Engineer: This site on an ATP-binding protein from Mycobacteriaceae mixes greasy helix and loop surfaces with acidic side chains. How does a nanobody cover the hydrophobic parts without burying charges that have no partner?

The target sequence is: MAQPDTPYVLNTTTGPETLNAIQQTLDHVWSAHDIPEMVRMYMDLAVGEIGANIIEHSGGGKPVHLRMEVRVLPESIQAIFTDDGRPSPIDLSEAEMPDGFSERGRGLAIAHRVLDELSYRRDSDGNHWTLVRSRAE

The starting nanobody is: QVQLVESGGGLVQPGGSLRLSCAASGFAFHWSLMIWVRQAPGKGPEWIAYIHKGISRYRDDSTKGRFTISRDNAKNTLYLQMTSLKPEDTALYYCARFRVLFGYIDYRGPGTQVTVSS

In silico complex, binder last:
């Protein structure tokens, strides 16, 4: 029987093995749920990019505490990162994909939507990233 | 520190072949979306192909049958195999790490020159 809405949690201090730990957590999610292959690959990509961003930038060269929580919901998959590092410099309003590689230089159009929602906020507990994708291909 | 270093360019006649390599260090290479980009004199940059976890895509059909992207994660190396080269392929070719969620290249190499001429 599927266990609805049970989160998969990773708590760790960032270091050389953090991306492997993130992937192992995702692999446990994929092994326990019937998720289409392309959806799994898009979530792996998105979660890996946010994880790498936290590891590479949030601590200013020092480890931070990272929590990742993954939930498999009836129609979507949600990943939430929390870290206690410095604020992210990334401006999500400029992260929109342009039409292909546009004349603006850096826009690479990935033809497929990777996530349905990506958001960032900061509060007294630190940085929070929310990633949501539909379970349908 | 993140480093990307290309090699394998040079002067080649039309119809020839080249294999470009990109040696990567200082980041989790196998986790990264890697991309080949070229820039011809007087033109803007043009992406060619990218690869992530065995999934690859090519900008359009004009290079699809002639160019092949691949990676060797054990050697932290990205490749671009080019065949049936044409004078229009003359450009500086560089590899880069692309952040798909943020829509930009955050690291690139200095590039390797490919010149296709008689």
């Amino acid at each position: 029987m599927a266990q609805p809405d049970t989160p998969y949690v990773l708590n760790t201090t960032t270091g050389p093995e953090t991306l492997n730990a993130i992937q192992q957590t995702l692999d446990h999610v994929w092994s326990a749920h019937d998720i289409p292959e392309m959806v799994r690959m898009y979530m792996d990509l998105a979660v890996g990019e946010i994880g790498a961003n936290i590891i590479e930038h949030s601590g200013g060269g020092k480890p931070v505490h990272l929590r990742m929580e993954v939930r498999v919901l009836p129609e979507s998959i949600q990943a939430i990162f929390t870290d206690d590092g410095r604020p992210s410099p990334i401006d999500l309003s400029e992260a929109e994909m342009p039409d292909g590689f546009s004349e603006r230089g850096r826009g690479l159009a990935i033809a497929h939507r990777v996530l349905d929602e990506l958001s960032y906020r900061r509060d007294s507990d630190g940085n929070h990233w929310t990633l949501v994708r539909s379970r349908a291909e | 520190q993140v480093q990307l270093v290309e090699s394998g360019g040079g002067l080649v006649q039309p119809g020839g072949s080249l294999r470009l390599s990109c040696a990567a260090s200082g980041f989790a290479f196998h986790w990264s979306l890697m991309i080949w980009v070229r820039q011809a004199p007087g033109k803007g940059p043009e992406w060619i192909a990218y690869i992530h976890k065995g999934i690859s895509r090519y900008r359009d059909d004009s290079t699809k049958g002639r160019f092949t992207i691949s990676r060797d994660n054990a050697k932290n190396t990205l490749y671009l195999q080019m065949t049936s080269l044409k004078p229009e392929d003359t450009a500086l070719y560089y590899c880069a790490r692309f952040r798909v969620l943020f829509g930009y290249i955050d690291y690139r190499g200095p590039g390797t020159q490919v010149t296709v001429s008689s």

Analyst: We can compare variants, each made from the working design, meaning the best one so far. All structures and binding effects here are computed, not measured. Numbering runs sequentially along each chain rather than by an antibody scheme.

Engineer: What does Arg99Asn do in the binder's CDR3?

Analyst: Arg99 lies against target Glu49 and forms a salt bridge with target Glu56. With asparagine, predicted binding is far weaker, so arginine stays. The variant cannot be placed reliably, but a short, neutral side chain plausibly suits this acidic patch less well.

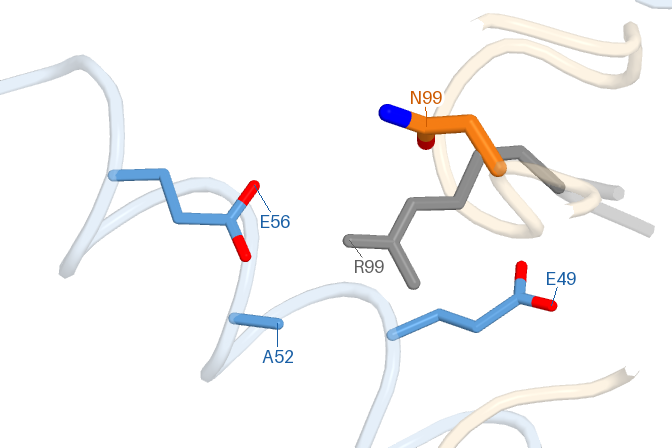
Arg99Asn is overlaid on the earlier pose, with the old side chain gray, the new one orange, and target Glu49, Ala52 and Glu56 blue. Each close-up shows one of several predicted models, with close polar atoms joined by dashes; the description keeps to bonds found in a majority of the models.

Engineer: And Gly103Ala, in the same loop?

Analyst: Gly103 only grazes target Met97, Arg106 and Gly107. Predicted binding is about the same, and glycine is kept. Alanine finds no lasting partner, although binder Val100 picks up target Ala111. The methyl group seems merely tolerated.

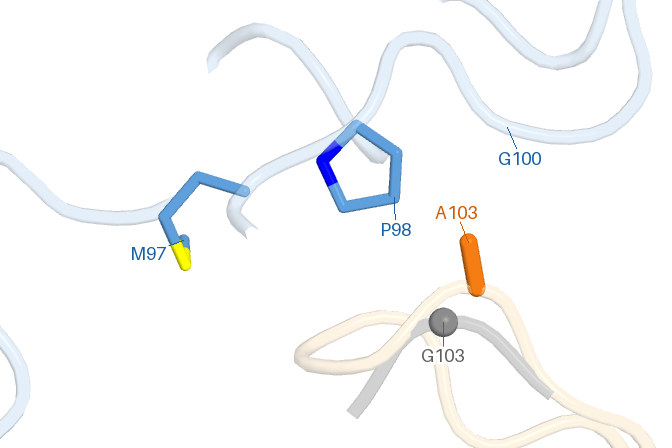
Gly103Ala is shown with target Met97, Pro98 and Gly100.

Engineer: What about Trp31Gly in CDR1?

Analyst: Trp31 rests against target Leu19, Gln23 and Gly48. The variant is expected to bind about equally well and is not adopted. Glycine loses those contacts, while binder Tyr50 gains target Leu108 and binder Val100 gains target Ala111. Either these compensate or the ring contributes little.

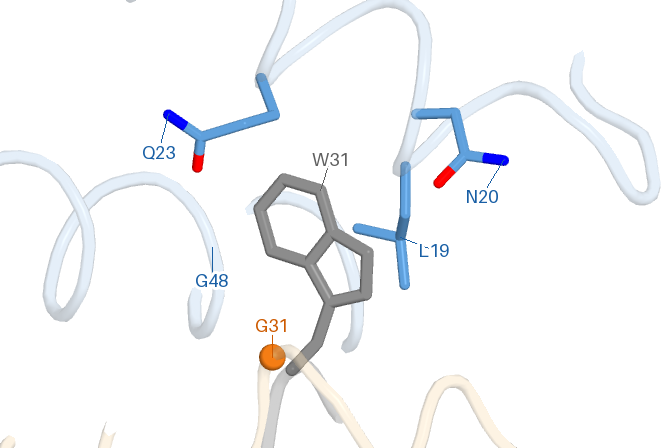
Trp31Gly is shown with target Leu19, Asn20, Gln23 and Gly48.

Engineer: How does Tyr104Glu fare in CDR3?

Analyst: Tyr104 has no consistent contact with the target. Predicted binding hardly changes, so the working design stands. The nanobody shifts and glutamate brushes target Pro98, apparently too lightly to matter.

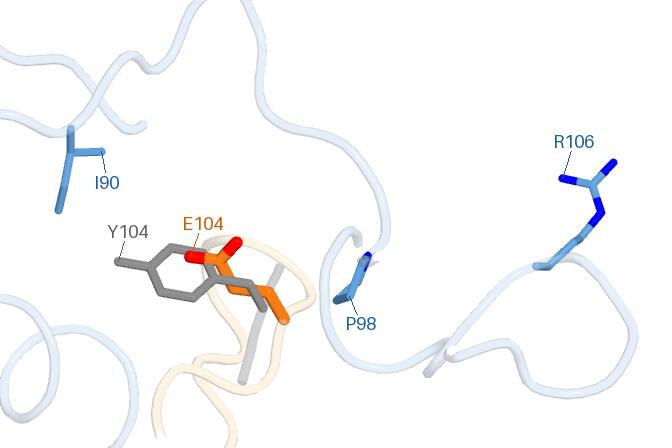
Tyr104Glu appears beside target Ile90, Pro98 and Arg106.

Engineer: What happens with His52Tyr in CDR2?

Analyst: His52 sits against target Leu45. The replacement is predicted to stabilize the complex and enters the working design. Tyrosine keeps that contact, reaches target Met41 and hydrogen-bonds to the backbone of target Leu45. Its larger ring probably covers more of this helix while the hydroxyl anchors it.

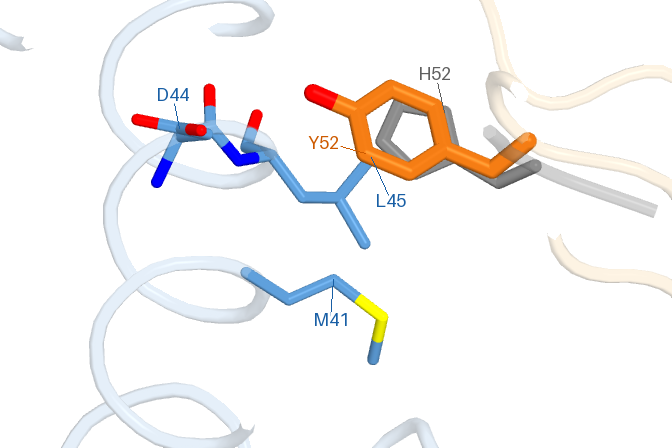
His52Tyr is shown with target Met41, Asp44 and Leu45.

Engineer: And Tyr52Asp from there?

Analyst: Tyr52 holds target Met41 and Leu45 as just described. The aspartate variant is expected to be a weaker binder, so tyrosine remains. Aspartate only skims target Leu45. It likely gives up hydrophobic coverage, and its charge may sit poorly near target Asp44.

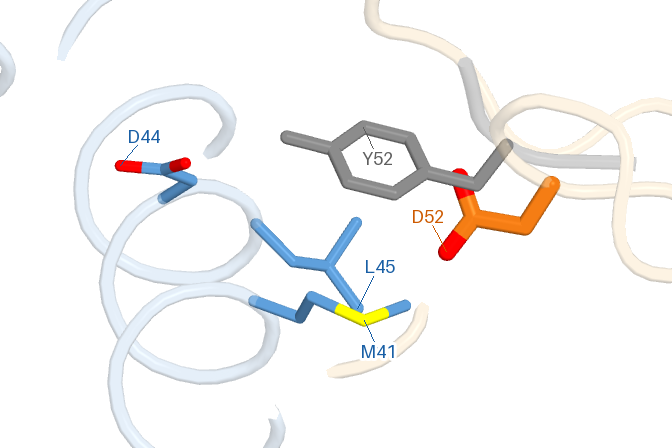
Tyr52Asp is shown with target Met41, Asp44 and Leu45.

Engineer: Back in CDR3, what does Tyr104Arg do?

Analyst: In the current working design, Tyr104 leans on target Pro98. Predicted binding is stronger with arginine, which is carried forward. It makes only glancing contact with target Asp91, Ala95 and Met97, too little to explain the gain. Attraction to this acidic loop is possible, though glutamate here carried no clear penalty.

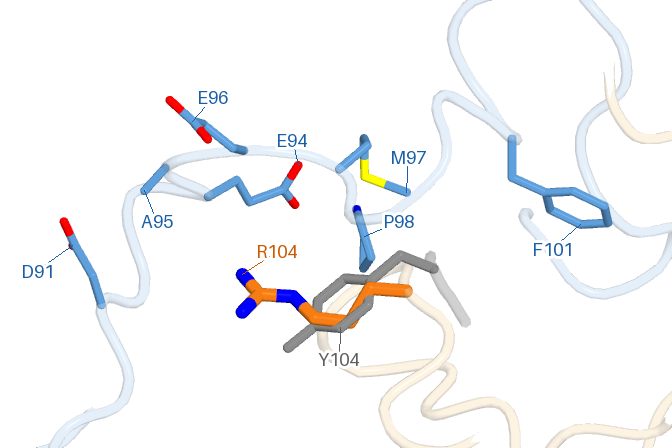
Tyr104Arg appears with target residues including Asp91, Glu94, Ala95, Glu96, Met97 and Pro98.

Engineer: What about Arg97Tyr, at the base of CDR3?

Analyst: Arg97 forms a salt bridge with target Glu56. Tyrosine is predicted to destabilize the complex and is set aside. It has no stable target contact, and the nanobody shifts. Binder Leu33 and Tyr50 gain target Met41, binder Tyr52 moves its hydrogen bond to target Asp44, and CDR1 loses contacts with target Leu19 and Asn20. The lost charge pair is the likeliest cause.

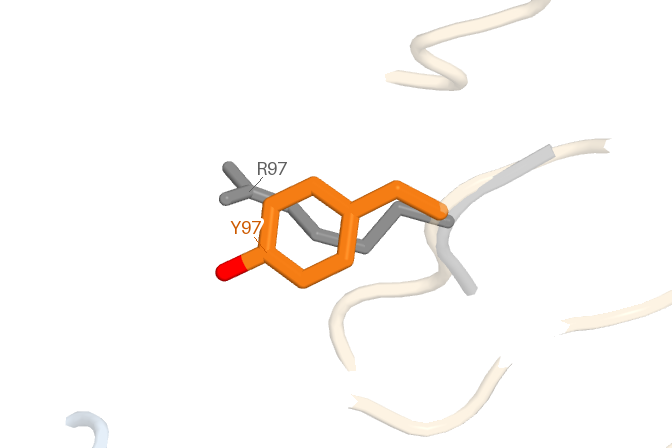
Arg97Tyr is shown with the old binder overlaid on the new pose and no target residue near enough to draw.

Engineer: How does Leu33Tyr in CDR1 compare?

Analyst: Leu33 touches target Leu45. Predicted binding is weaker with tyrosine, so leucine stays. The ring only grazes target Ile110 and the pose shifts. CDR3 gains contacts with target Met97 and Asn53, but binder Lys53 loses its hydrogen bond to target Gln23. A bulkier, more polar group may fit poorly here.

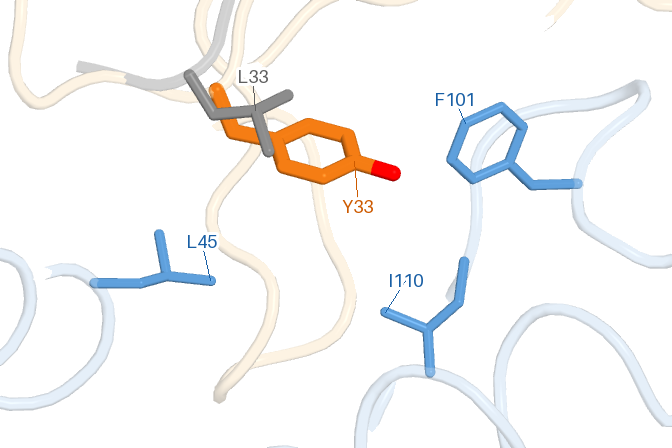
Leu33Tyr is shown with target Leu45, Phe101 and Ile110.

Engineer: And His30Ser, nearby in CDR1?

Analyst: His30 has no persistent target contact. The variant is expected to be a weaker binder and is dropped. Serine has no partner either, but the pose shifts, separating binder Ala28 from target Leu19 and breaking the hydrogen bond between binder Trp31 and target Asn20. The effect may be indirect, through loop shape.

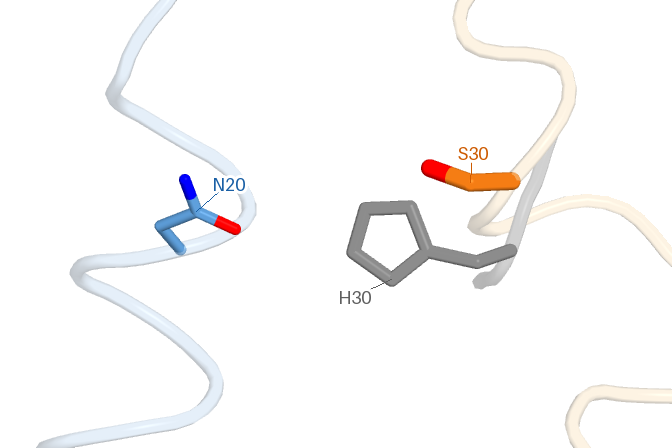
His30Ser appears beside target Asn20.

Engineer: What does Tyr52Met do in CDR2?

Analyst: Tyr52 covers target Met41 and Leu45 and hydrogen-bonds to the latter's backbone. Methionine is predicted to destabilize the complex, so tyrosine is retained. Methionine touches target Tyr42 and Leu45 without that bond. Binder Leu33 loses target Leu45, and binder Trp31 trades target Leu19 and Asn20 for Gln23 and Asp44. Hydrophobicity alone seems insufficient at this position.

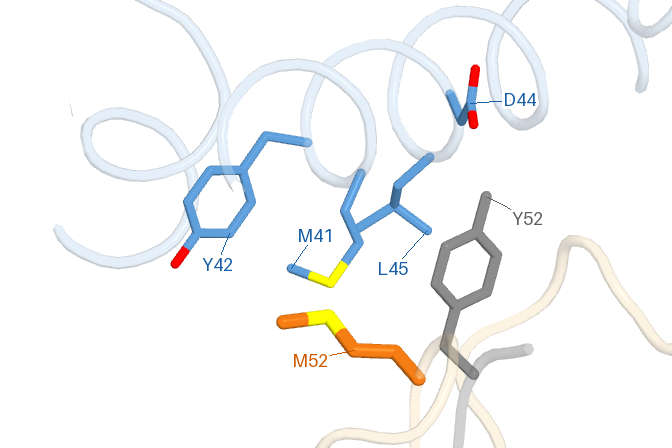
Tyr52Met is shown with target Met41, Tyr42, Asp44 and Leu45.

Engineer: How does Arg99Asn behave in the present working design?

Analyst: Here Arg99 lies against target Glu49 without the salt bridge to target Glu56. Predicted binding is again far weaker, and arginine stays. Asparagine holds no steady contact, and the nanobody sits differently. That salt bridge therefore cannot be the whole explanation; arginine's reach and general attraction to the acidic patch may both count.

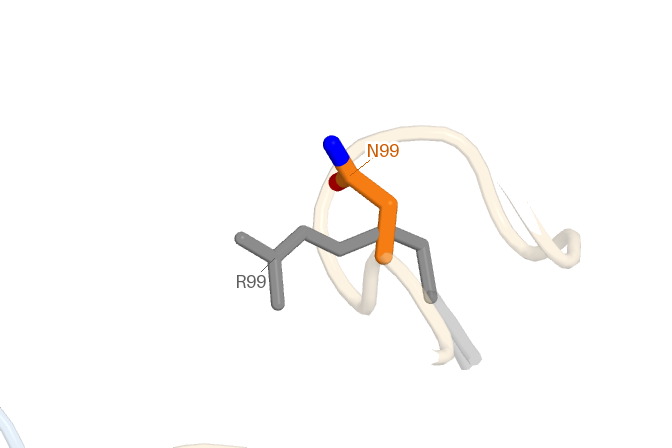
Arg99Asn is shown with the old binder overlaid on the new pose and no target residue within drawing range.

Engineer: What about Arg57Glu in CDR2?

Analyst: Arg57 has no settled partner on the target. This variant is expected to be a far stronger binder and becomes the working design. Glutamate rests against target Ala109 and hydrogen-bonds to its backbone. As the pose shifts, binder Tyr52 bonds to the backbone of target Met41, binder Ile55 meets target Tyr42, and binder Phe98 meets target Met97. Contacts with target Leu19 and Asn20 and a hydrogen bond to target Gln23 are lost. A carboxylate can accept a backbone NH hydrogen bond where arginine's side chain cannot, which probably helps seat CDR2.

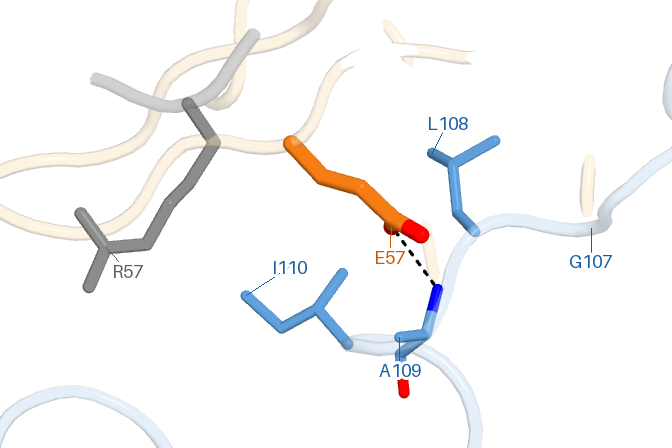
Arg57Glu is shown with target Gly107, Leu108, Ala109 and Ile110.

Engineer: And Trp31Thr in CDR1?

Analyst: Trp31 now rests only on target Gln23. Predicted binding is essentially unchanged, and tryptophan is kept. Threonine just brushes target Leu45. Together with the glycine variant, this suggests that the large ring is dispensable.

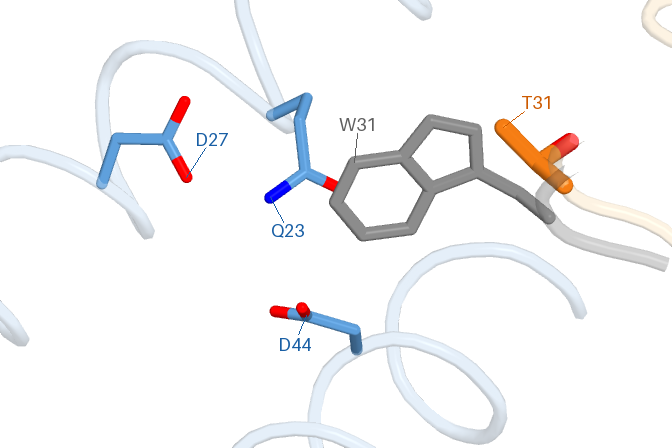
Trp31Thr appears with target Gln23, Asp27 and Asp44.

Engineer: What does His30Arg do next door?

Analyst: His30 still lacks a regular target contact. The replacement is predicted to leave the complex about as stable and is not adopted. Arginine grazes target Asn20, to which binder Trp31 now hydrogen-bonds. Binder Tyr52 exchanges target Met41 for Asp44, and binder Phe102 loses target Ile50. Gains and losses may cancel.

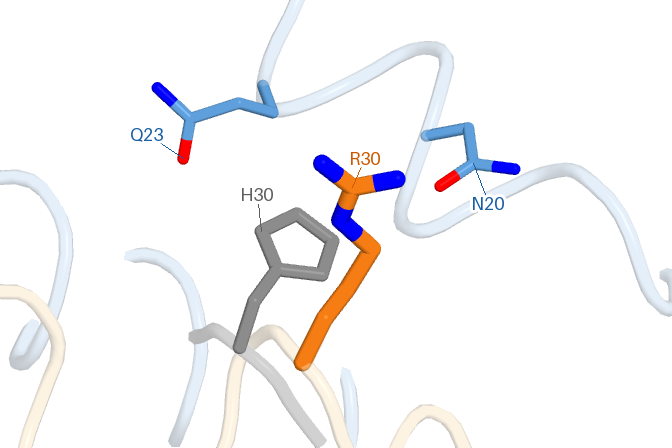
His30Arg is shown with target Asn20 and Gln23.

Engineer: How about Leu33His in the same loop?

Analyst: Leu33 now nestles against target Leu45 and Ile110. Histidine is predicted to destabilize the complex greatly, so leucine remains. Histidine keeps only target Leu45, while binder Tyr52 loses its backbone hydrogen bonds and its contact with target Met41. Binder Arg99 gains a salt bridge to target Glu56 and binder Leu101 reaches target Val114, without making up the difference. As with tyrosine, a polar ring seems ill suited to this aliphatic spot.

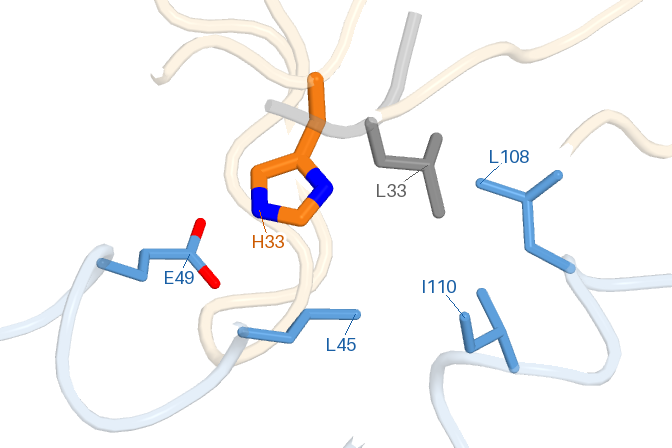
Leu33His is shown with target Leu45, Glu49, Leu108 and Ile110.

Engineer: What does His30Ser do now that the binder carries Glu57?

Analyst: His30 has no firm contact to lose. This time predicted binding is about the same, and histidine stays. Serine also has no partner, and binder Tyr52 loses its hydrogen bond to target Met41. The CDR1 contacts that serine disrupted earlier are already absent, which may explain the difference.

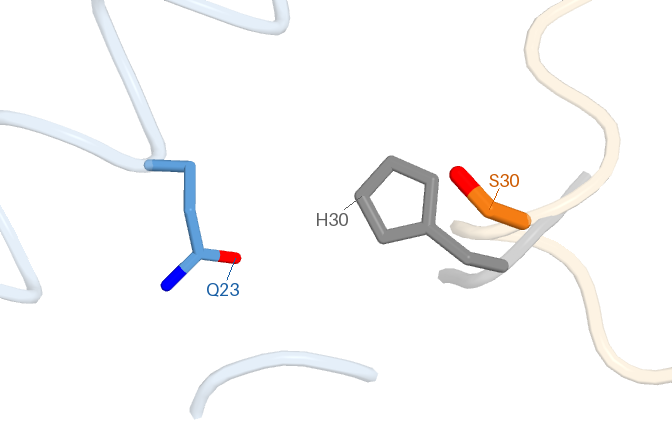
His30Ser appears beside target Gln23.

Engineer: And Leu101Ile in CDR3?

Analyst: Leu101 sits among target Ala46, Glu49, Ile50, Leu115 and Leu118, and its backbone hydrogen-bonds to that glutamate. The variant is expected to bind comparably, so leucine is kept. Isoleucine loses the target leucines but preserves the rest, while binder Trp31 gains target Asn20. The helix contacts and backbone bond may be sufficient.

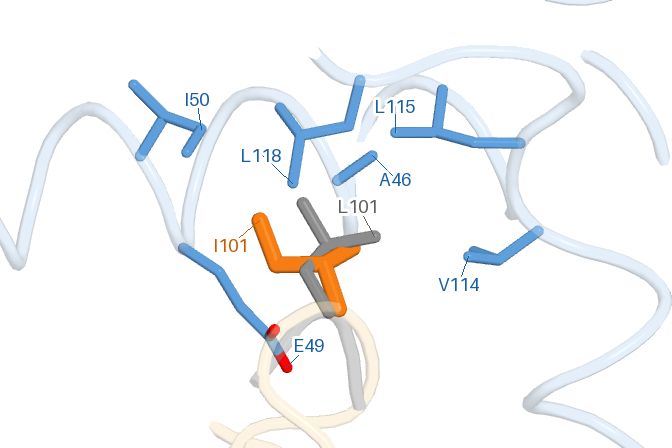
Leu101Ile is shown with target Ala46, Glu49, Ile50, Val114, Leu115 and Leu118.

Engineer: Which design comes out best overall?

Analyst: The one carrying His52Tyr, Arg57Glu and Tyr104Arg. It is expected to be a far stronger binder than the starting nanobody, and its interface is modelled with confidence.

Its sequence is: QVQLVESGGGLVQPGGSLRLSCAASGFAFHWSLMIWVRQAPGKGPEWIAYIYKGISEYRDDSTKGRFTISRDNAKNTLYLQMTSLKPEDTALYYCARFRVLFGRIDYRGPGTQVTVSS

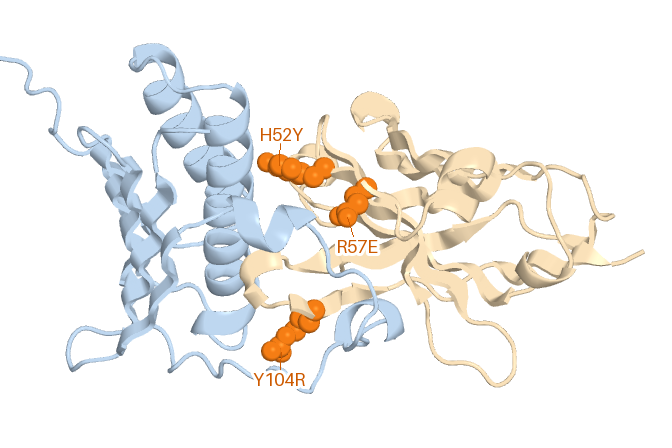
The whole complex is shown with the target pale blue, the binder pale orange, and side chains that differ from the start as orange spheres.

Engineer: So what does this target want from a binder?

Analyst: The predictions favor hydrophobic coverage secured by backbone hydrogen bonds. That means tyrosine at binder position 52 against target Met41 and Leu45, aliphatic leucine at binder position 33 against target Leu45 and Ile110, and glutamate at binder position 57 for the backbone of target Ala109. They also favor arginines at binder positions 97 and 99, facing target Glu56 and Glu49, and at binder position 104, where the reason is less clear.

In the modelled complex, binder Phe98, Val100, Leu101 and Phe102 extend the hydrophobic surface, along with binder Ile35, Trp47, Tyr50 and Ile55. Of these, only Leu101 is varied, and it accepts isoleucine. Binder positions 31 and 103 tolerate the replacements tried, while position 30 depends on the rest of the design.

The predictions argue against polar rings at binder position 33, against giving up the binder's tyrosine at 52, and against neutral replacements for its arginines at 97 and 99.